# Reading a nanobody interface on a stress-response A/B barrel protein

An aspartate stands out from a helix of the target, a negative charge flanked by nonpolar side chains. The target is a stress-response A/B barrel domain-containing protein, and the binder is a nanobody. All structures and binding outcomes here are computed predictions, with no laboratory measurement behind them.

Target sequence: MKALDKKFVHVVNFYLKPGLSQEDVLRFEAGVSSLHTIDEIKIFNVGKPAITDRPVIDKSYSYCLLCVFNDITAHDIYQVHPVHLHFIETCKQYWDNVVIFDSETI

Starting nanobody: EVQLVESGGGLVKPGGSLRLSCAASGFSFSILFMAWFRQAPGKEREFVSAIFSNGRIIYVDSVKGRFTISRDNAKNSLYLQMNSLRAEDTAVYYCAARVMSPGNGIMTLYWGQGTLVTVSS

Co-folded model of the target and the binder:
Amino acid sequence: MKALDKKFVHVVNFYLKPGLSQEDVLRFEAGVSSLHTIDEIKIFNVGKPAITDRPVIDKSYSYCLLCVFNDITAHDIYQVHPVHLHFIETCKQYWDNVVIFDSETI
Amino acid sequence: EVQLVESGGGLVKPGGSLRLSCAASGFSFSILFMAWFRQAPGKEREFVSAIFSNGRIIYVDSVKGRFTISRDNAKNSLYLQMNSLRAEDTAVYYCAARVMSPGNGIMTLYWGQGTLVTVSS
């Protein structure tokens, strides 16, 4: 019997502080982008709100991070990974809050 | 305010055992994980083990089968049972907690002061 293959999808919407300098924004972008080096992440993307205009579309966030992992264990390893801890330590000053959506394959 | 206080370090011979404790106080209900890290002389701090709010546990490979992490939910205390200790386990051991602030969702990693474990003949 073949084990069921479950993906773990981690989405983080960052809300940056208003009035950040261009340098601080670039430091945040470099920091969040560095997360792609974490081997447990199988699909990685960082983006800004797209140019779409339906009323149901939420454009209130500053940046959206997408990380797809093979399973919840890989996500746990990501959470304590030194690259991830460094990103939080060095960049947490740049945002007011985050909104996180974690989901698993049905 | 979150405070983490470690205890249980000391001197032990190779093959021996120690049990580390970490008492957490001032916690919010949004503790995302608690963990042990260690720092050997001249080396960077490294991950040892974590227990997540949902009960999932991970270990670094070098301690699997020898170390056991556990948590007392009633006391919000973290433990590390260390068996079959080796010279390379010598380090200052740090308790850590990732906490989400209840009002704004900001995540903060808190550290204890550390407790020294020395494994030596």

That aspartate, target D76, begins in a salt bridge with binder R56, with binder F52 and I58 packed alongside. Binder F33 and F47 cover target V80, while binder F37 and L109 meet target L85.

Numbering runs sequentially along each chain and follows no antibody scheme. Replacements are always in the binder, whose binding loops are CDR1, CDR2 and CDR3. Each variant is made from the baseline, the best design so far, and compared with it.

## The loops across the target's helices

Binder F33 rests on target Q79 and V80, N104 grazes target D96 and N97, and M107 grazes target I88 and K92. Is binding preserved, improved or reduced by F to Y at position 33, N to T at 104 and M to Q at 107?

Reduced, in the prediction, and the variant cannot be placed reliably on the target. Tyrosine's hydroxyl may suit the surroundings of target V80 poorly, but its effect is not isolated.

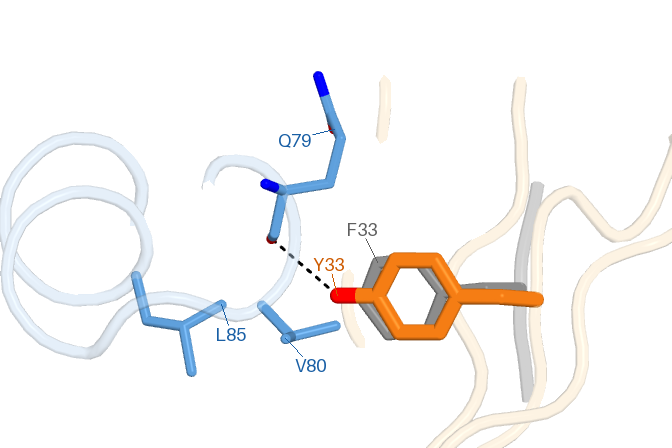
F to Y at position 33, with the old side chain gray, the new one orange, and target Q79, V80 and L85 blue. In every panel, a dashed line is a polar contact in that particular model; only those that persist from model to model count as bonds in the text.

Binder N54 has no steady contact, I58 lies against target D76 and I77, and N104 skims target D96 and N97. Is a variant with N to G at position 54, I to L at 58 and N to T at 104 an improvement?

Yes, a predicted improvement, and it becomes the baseline. The new residues keep the old partners, and binder I106 loosens against target D96, so the contacts do not explain the gain.

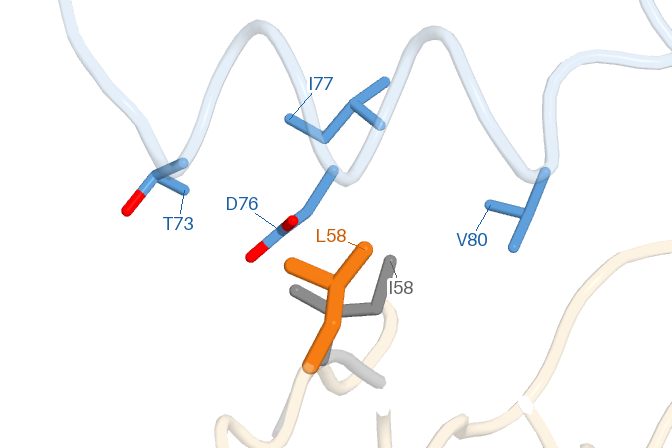
I to L at position 58, with target D76 and I77.

Binder F52 covers target D76, Q79 and V80, while T104 and G105 brush target residues 96 to 98. Binder L109 meets target L85 and makes a backbone hydrogen bond to target E89. Do F to H at position 52, T to D at 104, G to K at 105 and L to I at 109 make a weaker binder?

Yes, it is predicted to be weaker. Binder H52 keeps only target D76, D104 loses contact, and I109 gains target I88 but drops the hydrogen bond. Contacts gained elsewhere may not compensate for the smaller, more polar ring at 52.

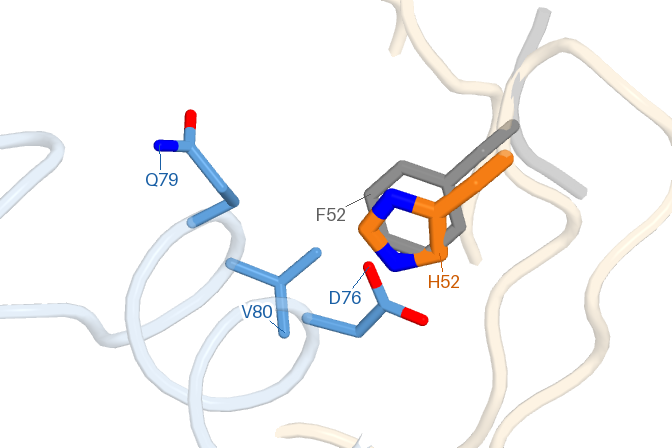
F to H at position 52, with target D76, Q79 and V80.

## CDR2 and the aspartate

Binder R56 leans on target I72 and pairs with target D76, F52 covers the adjoining helix surface, and M107 grazes target I88 and K92. What happens to binding with F to N at position 52, R to W at 56 and M to W at 107?

Predicted binding decreases sharply, leaving no dependable arrangement of the complex. Losing both the ring at 52 and the salt bridge is a likely cause.

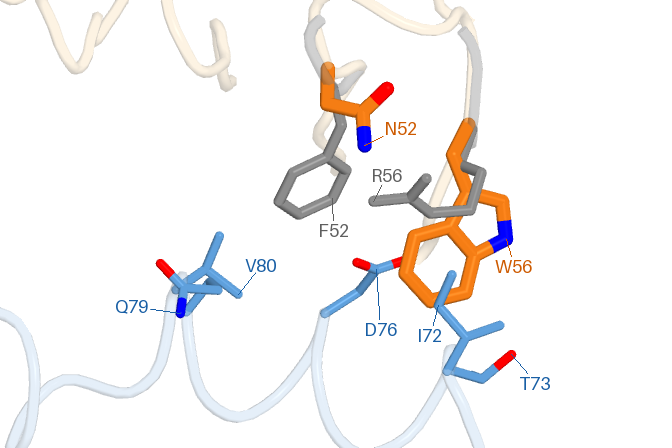
R to W at position 56 and F to N at 52, overlaid on the baseline pose beside target I72, D76 and V80.

Binder F52 and R56 both engage target D76, and G105 lightly touches target V98. Is binding preserved, improved or reduced following F to W at position 52, R to S at 56 and G to T at 105?

Greatly reduced, as modelled, and the binder's placement is uncertain. Position 52 stays aromatic, but tryptophan may be too bulky, and serine offers neither arginine's reach nor its charge.

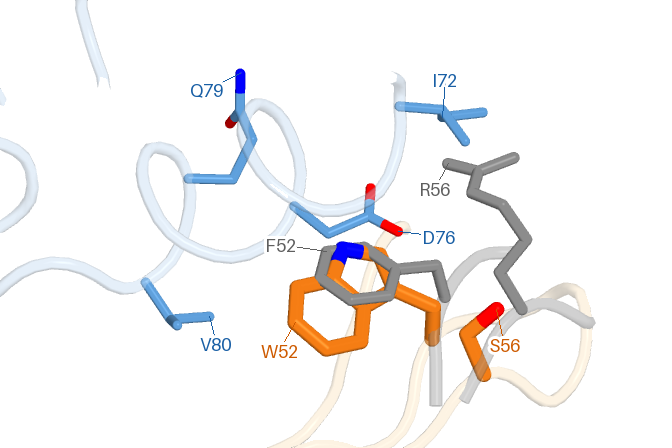
F to W at position 52 and R to S at 56, with target I72, D76 and Q79.

Binder L58 sits on target D76 and I77, while T104 and I106 skim target D96. Do L to G at position 58, T to Y at 104 and I to L at 106 improve on the baseline?

No, they are a large predicted step backward, without a settled pose. Glycine plausibly leaves a gap over the nonpolar target I77.

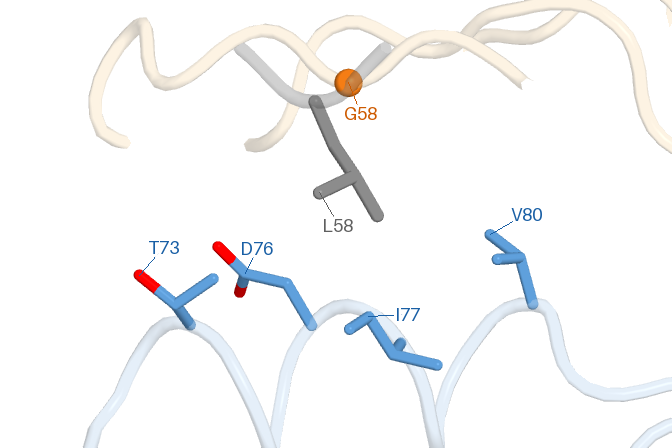
L to G at position 58, with target D76 and I77.

Binder A50 just reaches target V80, R56 engages target I72 and D76, and T104 brushes target D96 and N97. Do A to I at position 50, R to K at 56 and T to S at 104 weaken binding?

Yes, computed binding is far weaker, and no clear pose emerges. Lysine keeps the charge but may not reproduce arginine's flat, hydrogen-bonding tip, while isoleucine could crowd target V80.

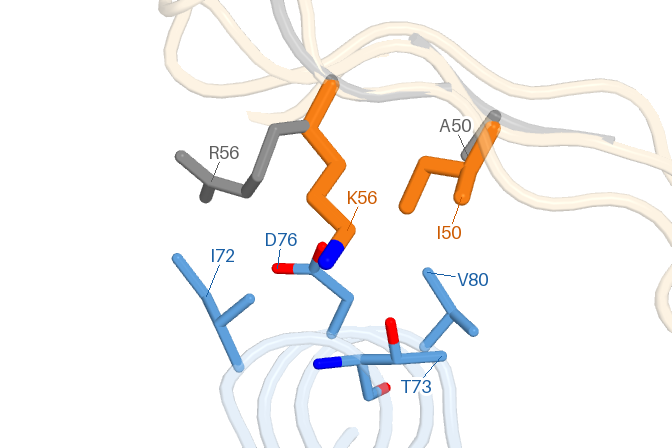
R to K at position 56 and A to I at 50, overlaid on the baseline pose beside target D76 and V80.

## The valine patch and its flanks

Binder F33 rests on target V80, G103 has no steady partner, and M107 and T108 between them graze target I88, E89 and K92. What follows from F to R at position 33, G to L at 103, M to T at 107 and T to A at 108?

Predicted binding falls steeply, with no trustworthy pose. One likely cost is putting a charge where a ring covered valine.

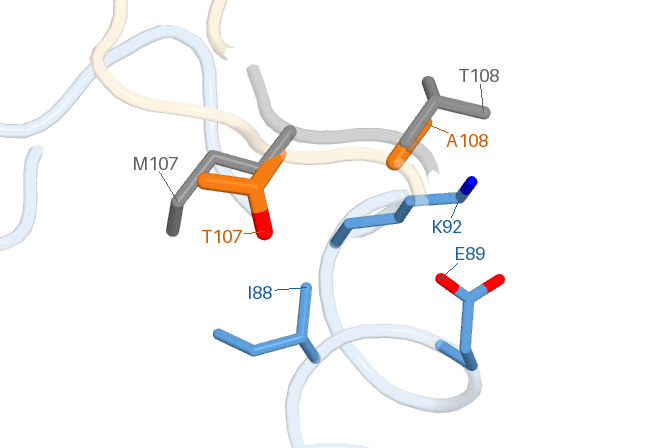
M to T at position 107 and T to A at 108, overlaid on the baseline pose beside target I88, E89 and K92.

Binder F33 and F52 share target V80, and T104 skims target D96 and N97. Is binding preserved, improved or reduced by F to Y at position 33, F to R at 52 and T to L at 104?

Much reduced, in the prediction, and the docking is unresolved. Both phenylalanines give way to more polar groups, which probably match the valine's hydrocarbon surface less well.

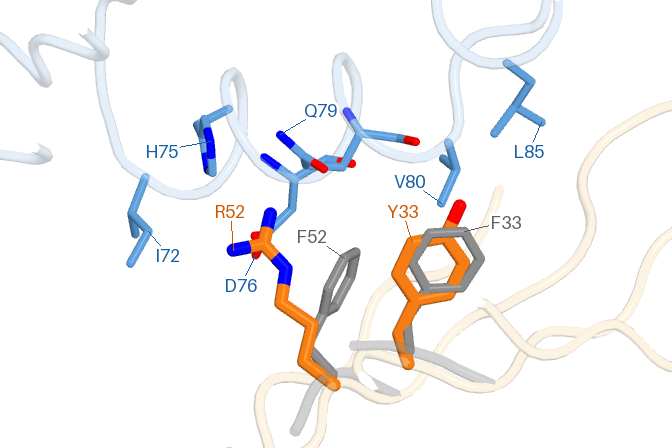
F to R at position 52 and F to Y at 33, overlaid on the baseline pose beside target D76, Q79 and V80.

Binder L58 contacts target D76 and I77, L109 contacts target L85 and E89, and G103 lacks a partner. Is a variant with L to F at position 58, G to A at 103 and L to G at 109 an improvement?

No, it is a major predicted setback with no reliable placement. Glycine may uncover target L85, and a rigid ring may fit poorly at 58.

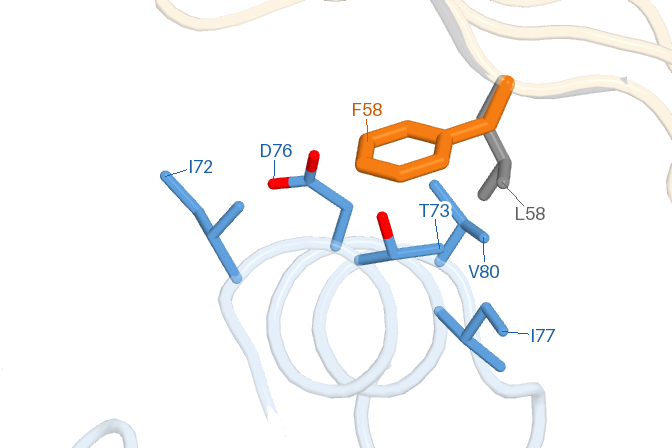
L to F at position 58, overlaid on the baseline pose beside target D76 and I77.

Binder F33 covers target V80, R98 grazes target L85, I88 and E89, and V99 makes no lasting contact. Do F to G at position 33, R to L at 98 and V to L at 99 give a weaker binder?

Yes, one expected to be far weaker, with no clear bound position. Removing the ring at 33 probably hollows out the interface.

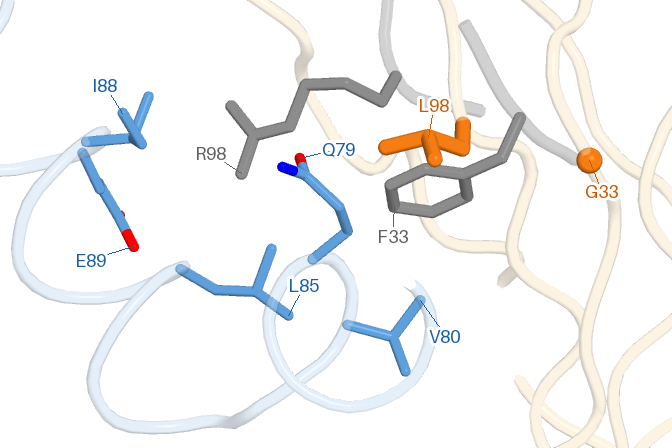
R to L at position 98 and F to G at 33, with target V80, L85 and I88.

Binder F33 meets target V80, R56 meets target I72 and D76, and T104 brushes target D96 and N97. What happens with F to W at position 33, R to T at 56 and T to I at 104?

Modelled binding decreases greatly, and the pose is uncertain. Threonine cannot form the salt bridge, a plausible cause, though the larger ring may contribute.

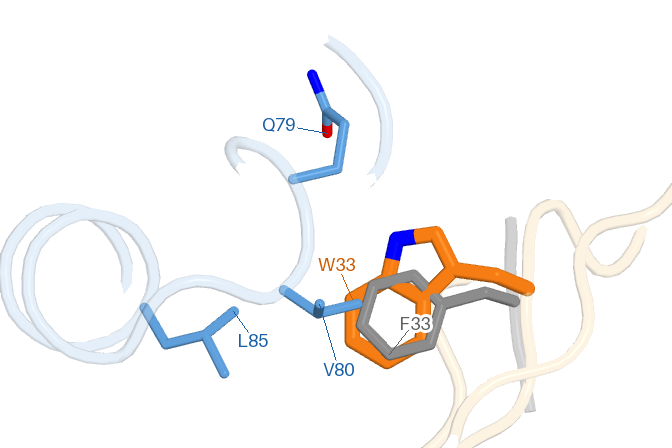
F to W at position 33, with target Q79, V80 and L85.

Binder F33 lies on target V80, R56 pairs with target D76, and L58 covers target D76 and I77. Is binding preserved, improved or reduced after F to S at position 33, R to D at 56 and L to F at 58?

Severely reduced, by prediction, without a convincing complex. Binder D56 would probably repel target D76, and serine offers little nonpolar surface.

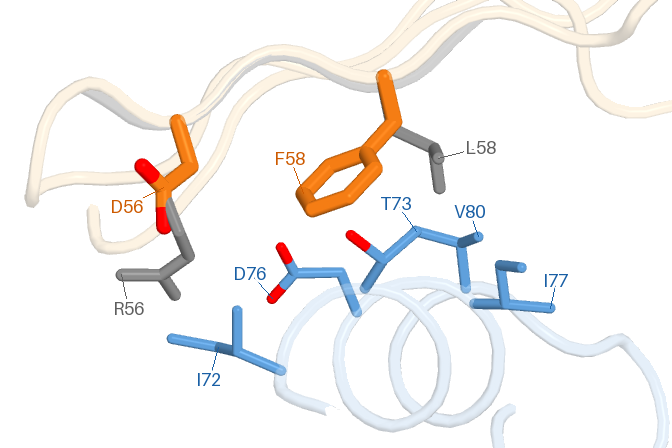
L to F at position 58 and R to D at 56, overlaid on the baseline pose beside target I72, D76 and I77.

## CDR3 along the neighboring helix

Binder R98, M107 and T108 only skim the patch formed by target L85, I88, E89 and K92. Do R to L at position 98, M to Q at 107 and T to S at 108 improve on the baseline?

Yes, predicted binding improves, and all three are carried forward. Binder L98 and Q107 settle against target I88, and S108 hydrogen-bonds to target K92. Binder F33 also reaches target L85, and L109 presses on target E89. Leucine plausibly suits this nonpolar spot better than arginine, suggesting that its earlier poor showing came from the accompanying replacements.

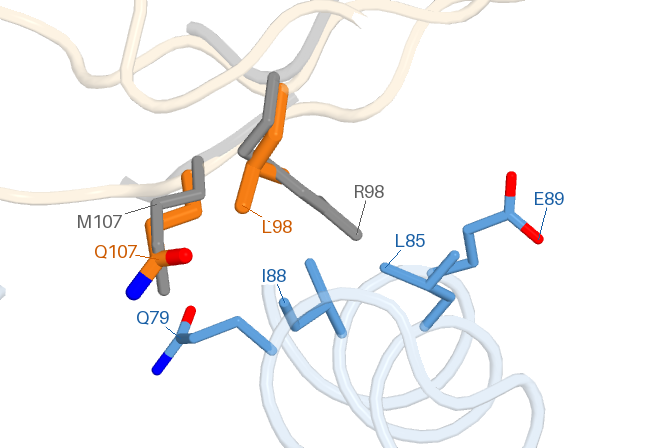
R to L at position 98 and M to Q at 107, with target L85, I88 and E89.

Binder F52 covers target D76, Q79 and V80, T104 grazes target residues 96 to 98, and S108 hydrogen-bonds to target K92. Do F to S at position 52, T to I at 104 and S to Y at 108 weaken the binder?

Yes, it is predicted to be much weaker and cannot be positioned with confidence. Losing the ring at 52 and the compact hydrogen-bonding group at 108 could both matter.

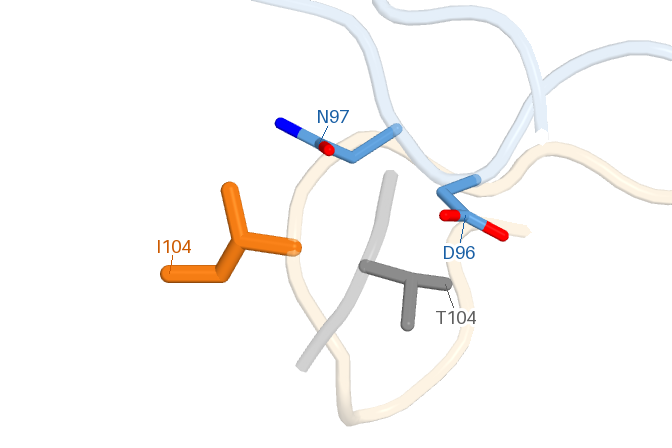
T to I at position 104, with target D96 and N97.

Binder L32 and S101 have no steady contacts, while L109 lies against target L85 and E89. What happens with L to I at position 32, S to D at 101 and L to I at 109?

Computed binding increases, making this the baseline. Binder I109 keeps the same partners, I32 brushes target Q79, and D101 stays free. Binder F33 gains target Q79 as F52 leaves target V80, so a subtle repacking may be responsible.

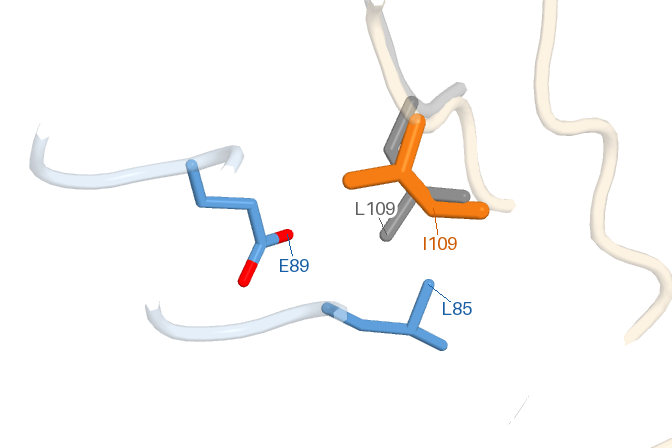
L to I at position 109, with target L85 and E89.

## The aromatic center and the rim

Binder F52 rests on target D76 and Q79, R56 engages target I72 and D76, and L98 meets target I88. Is a variant with F to Y at position 52, R to Q at 56 and L to V at 98 an improvement?

No, the prediction is a long step backward. Binder Y52 hydrogen-bonds to the backbone of target D76 and reaches target V80. However, binder Q56 touches target D76 without a salt bridge, and V98 merely grazes target L85. The lost charge pair and shortened nonpolar reach probably outweigh the new bond.

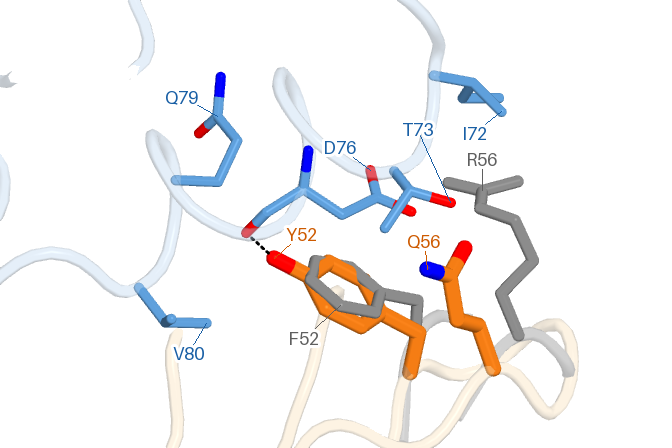
F to Y at position 52 and R to Q at 56, with target I72, D76 and V80.

Binder F33 spans target Q79, V80 and L85, T104 skims target residues 96 to 98, and S108 hydrogen-bonds to target K92. Is binding any better with F to W at position 33, T to Y at 104 and S to Y at 108?

No, it is predicted to be worse. Binder W33 loses target Q79, Y108 loses the hydrogen bond, and Y104 adds no contact. Although binder I109 gains target I88, the larger side chains seem to fit less well.

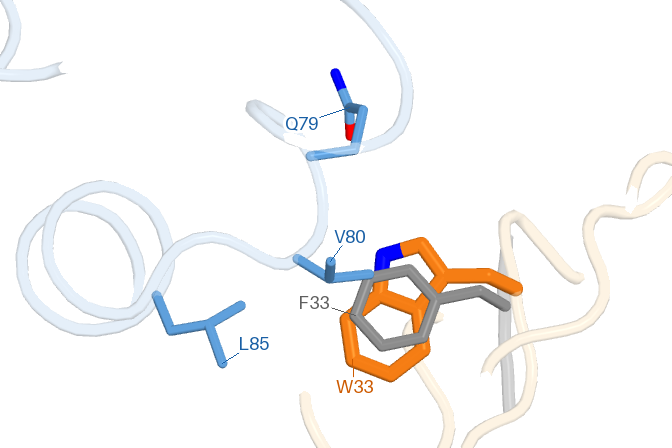
F to W at position 33, with target Q79, V80 and L85.

Binder M100 lightly touches target I100, while binder F29, S30 and G103 lack steady partners. Do F to G at position 29, S to I at 30, M to A at 100 and G to E at 103 make a weaker binder?

No, predicted binding is in fact stronger, and all four are kept. None of the new residues holds a target contact, yet binder T104 now rests on target N97 and binder I106 on target W95. The benefit may be indirect, through the shape of the loops.

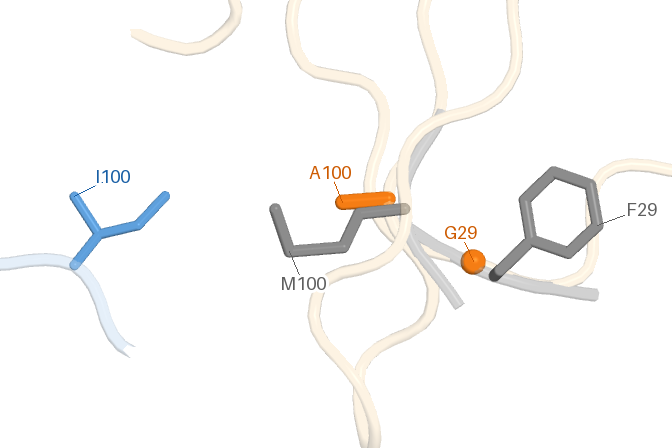
M to A at position 100 and F to G at 29, with target I100.

## The whole interface

This last variant is the best overall, with a confidently modelled interface and far better predicted binding than the start.

Final nanobody: EVQLVESGGGLVKPGGSLRLSCAASGFSGIIIFMAWFRQAPGKEREFVSAIFSGGRILYVDSVKGRFTISRDNAKNSLYLQMNSLRAEDTAVYYCAALVADPETGIQSIYWGQGTLVTVSS

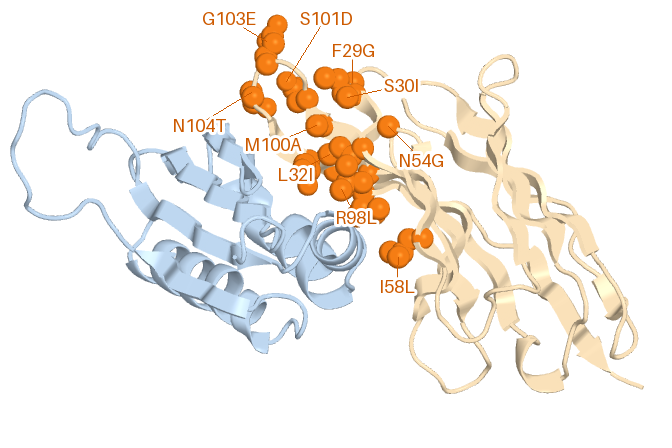
The final complex, with the target pale blue, the binder pale orange and side chains that differ from the start as orange spheres.

Because replacements always came in groups, preferences at single positions are inferences. Around target D76, the predictions favor arginine at binder position 56 for the salt bridge, phenylalanine at 52, and an aliphatic side chain such as leucine at 58. Over target Q79, V80 and L85, they favor phenylalanine at 33, supported by the binder's unvaried framework residues F37, F47 and W111.

In CDR3, they favor L98 and Q107 against target I88, a small hydrogen-bonding S108 for target K92, and isoleucine or leucine at 109 over target L85. At the rim, binder T104 makes a backbone-to-backbone hydrogen bond with target V98, and binder I106 lies against target K92, W95 and D96.

The predictions disfavor variants that give up the binder's arginine at 56, even for lysine, or replace the phenylalanine at 33 or 52, even with another ring. They also argue against glycine at 58 or 109 and bulky aromatics at 58 or 108.